Designing a minibinder against a DUF86 domain-containing protein

The target is a DUF86 domain-containing protein.

Target sequence: MKNDVVYLKHIRDAMRKIIRYISGKSKEDFLKEELLQDGVIRQLEVIGEAVKNLSFRITLEHPEIPWKGMAGLRDILIHKYNKIDLERVWKIVSEDIPKTLERIERLLERM

Starting binder: MKEMTPKEREFFNFMQRRMDEFDELFRRGDEAGEAALARRVAALVRKNFGAEFVERFYEKHGDLR

This is the structural model for those sequences.
């Protein structure tokens, strides 16, 4: 609990970075640009690691935030580094990250 | 490291399965389903465990990850 705010802010900041990195980019742009891919993937790893440091209280009290999905991002990226599914990454960052960020920000406002 | 009693493990496992259900509804964009599940979970937790048990669970285990 006492470190939860720190980790939630790390998650928020990483999600904000992802949104900024892909701003104005199409899926086709993302699939071609290796530096953009690396930057996004690094932030997804930051998110997955930070989520694993959150307490049971925060994660069980706020099931509307997809904690397990976020933690699973790190495991997928680490175990598939030779065969990263970039289309799946694009779907996550373009569709799921904005919704999740909104929910993270609302949680932080109440803390 | 504190061990969970059978009832504490039952609560923890119940909540883990509910989180899996929330994640699936999130993935599908089913916001009405998320709201309905939240109400059902609150009712089941109150009925099967009660507020005092839940408070003590979090006092004992809440900082684990």
């Amino acid at each position: 609990m006492k470190n939860d705010v720190v980790y939630l802010k790390h998650i928020r900041d990483a999600m904000r970075k992802i949104i900024r990195y892909i701003s104005g980019k199409s899926k086709e742009d993302f699939l071609k640009e290796e530096l953009l891919q690396d930057g996004v993937i690094r932030q997804l790893e930051v998110i997955g690691e930070a989520v694993k440091n959150l307490s049971f209280r925060i994660t069980l009290e706020h099931p509307e935030i997809p904690w397990k999905g976020m933690a699973g991002l790190r495991d997928i990226l680490i175990h598939k580094y030779n065969k990263i599914d970039l289309e799946r990454v694009w779907k996550i960052v373009s569709e799921d990250i904005p919704k999740t960020l909104e929910r993270i920000e609302r949680l932080l406002e109440r803390m | 490291m504190k061990e969970m009693t059978p009832k504490e493990r039952e609560f923890f496992n119940f909540m883990q399965r509910r989180m899996d259900e929330f994640d699936e509804l999130f993935r599908r964009g089913d916001e009405a389903g998320e709201a309905a599940l939240a109400r059902r979970v609150a009712a089941l937790v109150r009925k099967n465990f009660g507020a005092e048990f839940v408070e003590r669970f979090y006092e004992k285990h809440g900082d684990l990850r």

All structures and binding effects described here are predictions; none has been measured.

Step 1. G62R puts an arginine in the binder's C-terminal loop, where G62 makes backbone-to-backbone hydrogen bonds with target F56 and R57. The mutation is predicted to hurt binding, so the starting design remains the template. The variant has no reliable placement on the target, perhaps because such close backbone pairing depends on glycine's small size and flexibility.

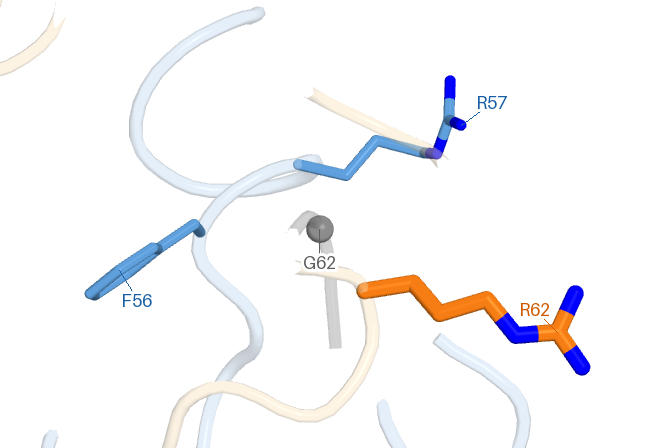
G62R laid onto the template's pose beside target F56 and R57, with the old residue gray, the new one orange and the target blue. Each close-up shows one of several predicted models, with close polar atoms joined by dashes; the text counts only contacts that most of the models share.

Step 2. In F57Y+D63L+R65E, helix 3 residue F57 starts out grazing target L60, while in the loop D63 brushes target M1 and S55, and R65 rests against target N53. This combination greatly worsens predicted binding and is dropped. No convincing complex emerges, and these light contacts do not explain so large a loss.

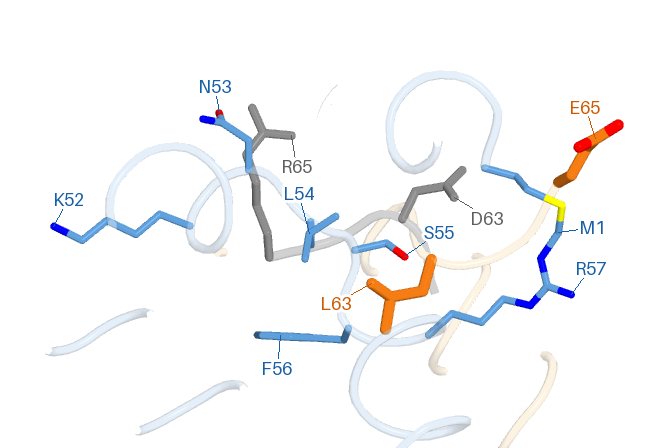
D63L+R65E beside target M1, N53 and S55.

Step 3. F11Y adds a hydroxyl to a helix 1 ring that has no lasting contact with the target. The bottom line is improved predicted binding, and Y11 enters the template. It makes no steady contact either, but binder Q16 now reaches target L60, and binder M19 reaches target L60 and P63, while binder D23 loses its hydrogen bond to the target G69 backbone. The helix may be seating a little differently.

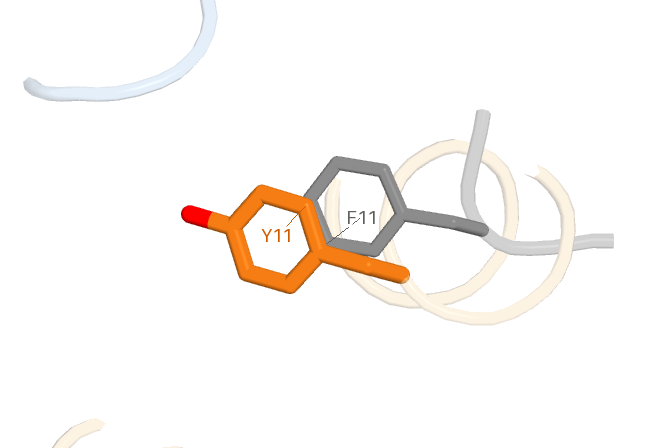
F11Y, with no target residue near enough to draw.

Step 4. M19R+Y58A+L64N changes three hydrophobic contacts: helix 1 M19 against target T59, L60, P63, W67 and K68; helix 3 Y58 against target F56, R57, L60 and E61; and loop L64 against target F56. Introduced together, the mutations severely compromise predicted affinity, and the template stands. The binder finds no dependable pose, plausibly because a charge enters the interface just as much of its nonpolar surface is removed.

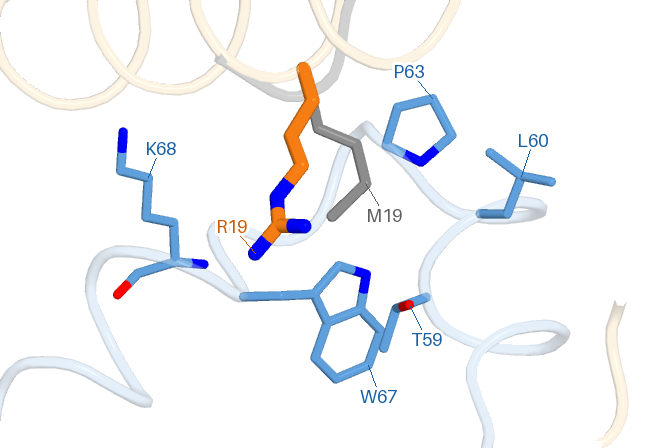
M19R among target T59, L60, P63, W67 and K68.

Step 5. F12L+F26I+L64V shrinks helix 1 F12, which lies on target F56 and L60, and loop L64, also on F56. The third site, helix 1 F26, sits among target P66, D96, K99 and R103. The modelled complex seems far more loosely bound, so the template is kept. L12 and V64 retain their partners, but I26 reaches only target E64 and P66, and binder Q16 and M19 lose contacts too. Losing the F26 ring is the likeliest cause, though it is not isolated.

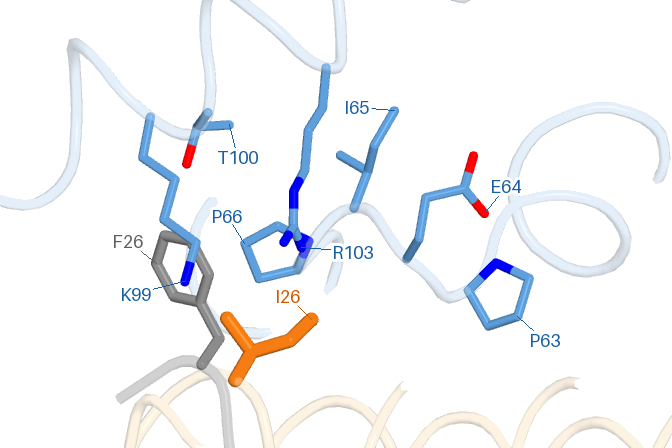
F26I near target E64, P66, K99 and R103.

Step 6. L64E+R65Q alters the binder's tail, where L64 packs against target F56 and pairs with its backbone, and R65 touches target N53. The pair is computed to help binding and joins the template. E64 preserves both interactions with F56, Q65 adds a hydrogen bond to the N53 backbone, and binder M1 now meets F56 too. The new bond may contribute, as may a more negative tail near target K52 and R57.

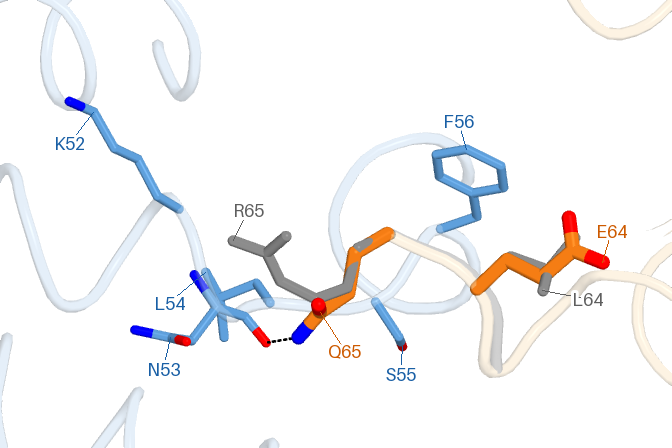
L64E+R65Q beside target K52, N53 and F56.

Step 7. F12D+D23G+Y58W replaces helix 1 residues F12, on target F56 and L60, and D23, on target P66, along with helix 3 Y58, on target R57, L60 and E61. This set sharply worsens expected binding and is discarded. With no trustworthy pose to inspect, the suspects include a carboxylate on a nonpolar patch, a helix-loosening glycine and an oversized ring.

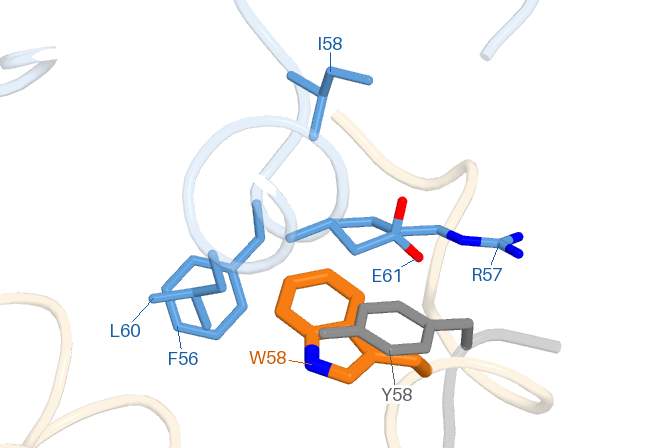
Y58W beside target F56, R57, L60 and E61.

Step 8. In M15R+M19L+Y58E, helix 1 M15 initially covers target L60 and P63, M19 spans target P63, W67 and K68, and helix 3 Y58 lies across target R57, L60 and E61. The verdict is much poorer predicted binding, leaving the template unchanged. R15 stays on L60 and bonds to its backbone, but L19 keeps only P63. E58 retains a backbone hydrogen bond to R57 while bringing its charge close to E61. Lost packing and repulsion probably outweigh the new polar contacts.

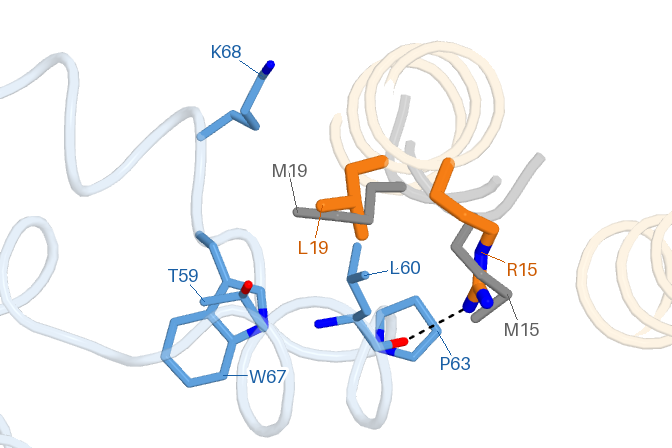
M15R+M19L beside target L60, P63, W67 and K68.

Step 9. D23Q lengthens and neutralizes a helix 1 side chain resting on target P66. Predicted affinity is roughly conserved, and the template keeps D23. Q23 gives up P66 for a hydrogen bond to the target G69 backbone, apparently an even trade.

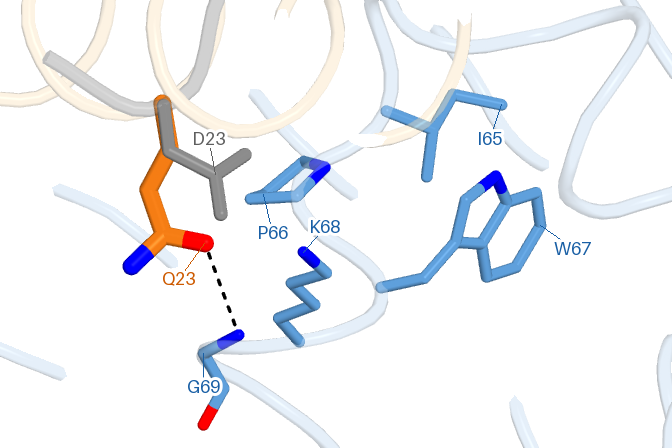
D23Q near target P66 and G69.

Step 10. D63Y+Q65L changes the loop, where D63 now contacts target K2 and forms a salt bridge with target R57, and Q65 bonds to the target N53 backbone. The predicted complex seems much more loosely bound, and neither mutation is kept. Y63 lies against target M1 and L65 against N53, which suggests that packing alone cannot replace the polar links here.

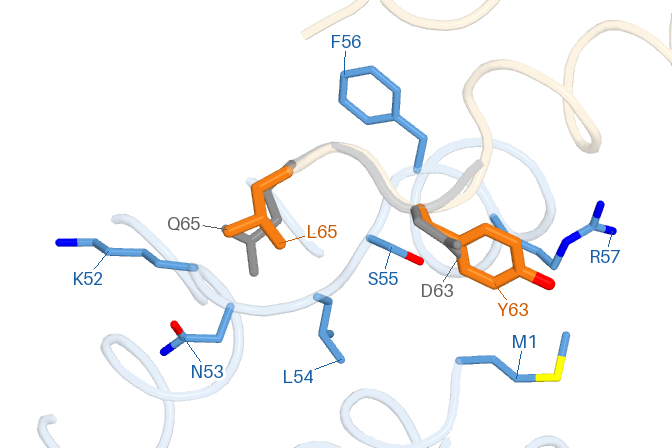
D63Y+Q65L beside target M1, N53 and R57.

Step 11. F57H+Y58F changes adjacent helix 3 rings, F57 on target L60 and Y58 on target R57, L60 and E61. The pair is predicted to hurt binding badly, so the template stays. No well-defined complex forms. Histidine may be too polar for L60, or the tyrosine hydroxyl may matter; this step cannot separate the two.

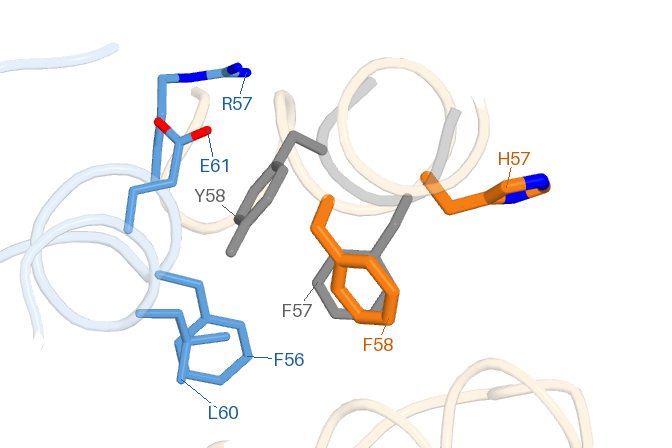
F57H+Y58F laid onto the template's pose beside target R57, L60 and E61.

Step 12. Q16E places an acid in helix 1, where Q16 touches target L60 and hydrogen-bonds to target K68. It tends to leave predicted binding alone and is not carried forward. E16 forms a salt bridge with K68 but lets go of L60, and the effects may cancel.

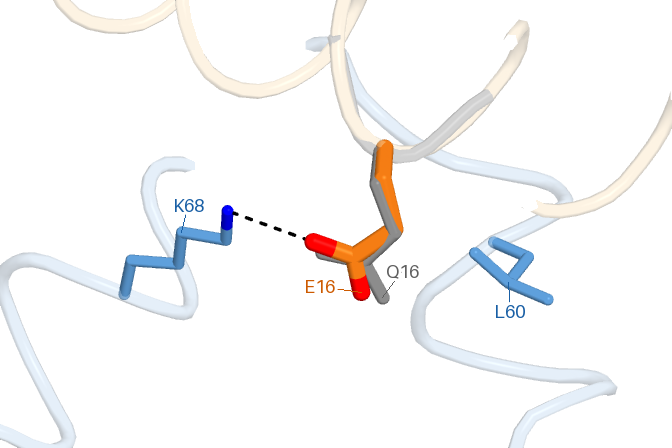
Q16E with target L60 and K68.

Step 13. N13D+Q16M+V45K changes that same glutamine, still on target L60 and K68, along with helix 1 N13 and helix 2 V45, neither in steady contact with the target. Predicted affinity is improved, and this becomes the template. M16 packs against both L60 and K68, K45 forms a salt bridge with target E61, and D13 stays off the interface. Binder Y11 and Y58 also gain hydrogen bonds to E61. The methionine packing and this polar network are both plausible contributors.

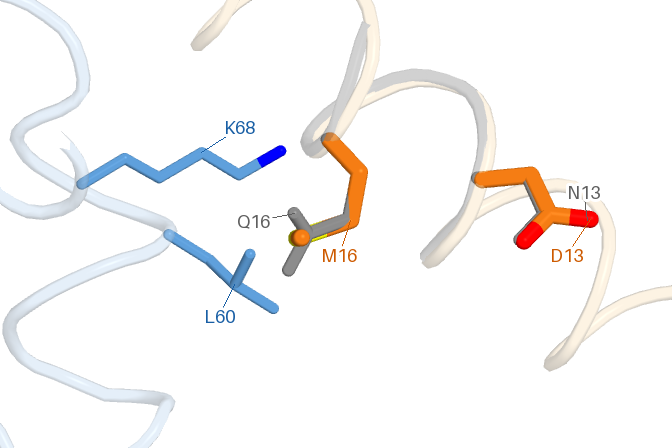
N13D+Q16M with target L60 and K68.

Step 14. F26S+K45Q+H61F replaces the helix 1 ring among target P66, D96, K99 and R103, the helix 2 lysine paired with target E61, and a helix 3 histidine grazing target F56. The computed complex seems far looser, and the template is retained. S26 only skims K99, Q45 disengages, and F61 still just grazes F56. The hydrogen bonds from binder Y11 and Y58 to the E61 side chain also go, as does binder D63's salt bridge. Lost ring packing and lost polar links probably both count.

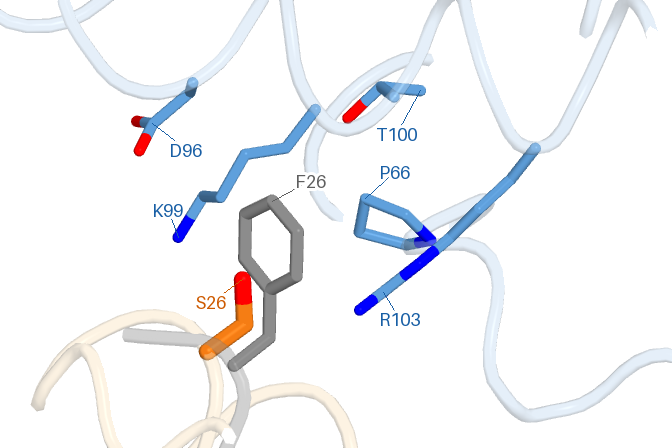
F26S among target P66, D96, K99 and R103.

Step 15. E34K reverses the charge of a helix 2 residue that forms a salt bridge with target R103. The result is far poorer predicted binding, so E34 stays. The variant cannot be placed with confidence, most likely because attraction turns to repulsion near target R103 and K99.

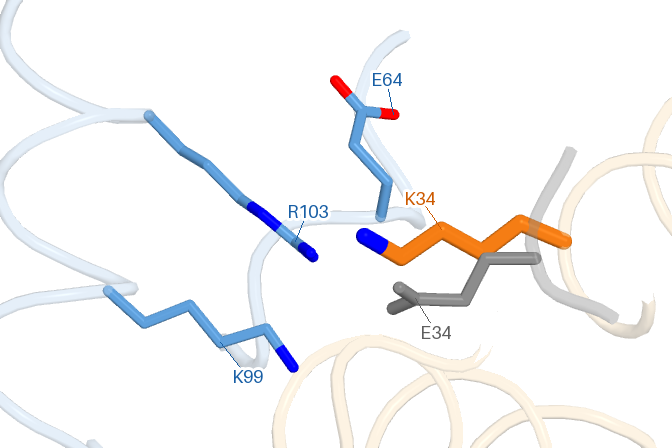
E34K laid onto the template's pose near target E64, K99 and R103.

Step 16. R56E reverses a charge on binder helix 3, at a position with no persistent target contact. Expected affinity is about conserved, and the template keeps R56. E56 finds no partner either, which probably explains the tolerance.

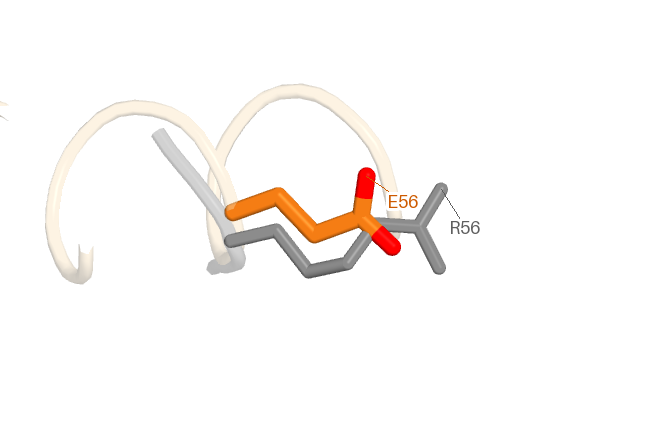
R56E, with no target residue near enough to draw.

The best design is the step 13 template, carrying F11Y+N13D+Q16M+V45K+L64E+R65Q. It is predicted to bind far better than the start, with a confidently modelled interface.

Final binder: MKEMTPKEREYFDFMMRRMDEFDELFRRGDEAGEAALARRVAALKRKNFGAEFVERFYEKHGDEQ

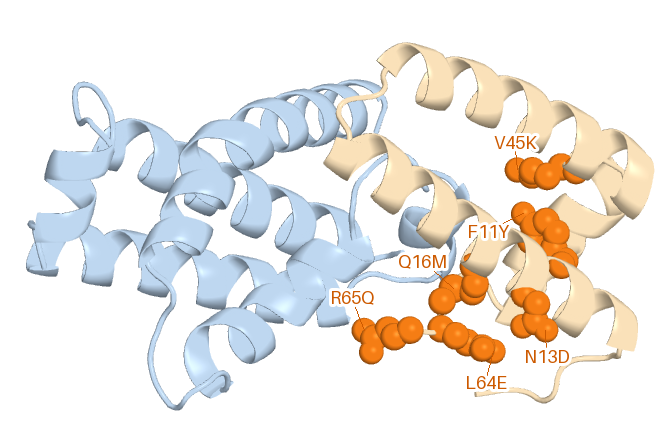
The final complex, with the target pale blue, the binder pale orange and the side chains that differ from the start as orange spheres.

The predictions favor a binder that covers target F56, L60, P63 and W67 with large nonpolar side chains: aromatics at binder positions 12, 57 and 58, and flexible methionines at 15, 16 and 19. They also favor a ring at 26, reaching from target P66 to K99 and R103, and tyrosine over phenylalanine at 11. Around this core, binder E34 pairs with target R103, binder D63 with target R57, and binder K45, Y11 and Y58 converge on target E61. The tail does best with G62 and polar residues after it, its backbone bonded to target F56 and R57.

The models disfavor shrinking or charging the core, putting arginine at 62 or lysine at 34, and making the tail more hydrophobic, while binder positions 23 and 56 tolerate the single mutations tried. The evidence at 11, 34 and 62 comes from single mutations; most other preferences are inferred from combinations and are less certain.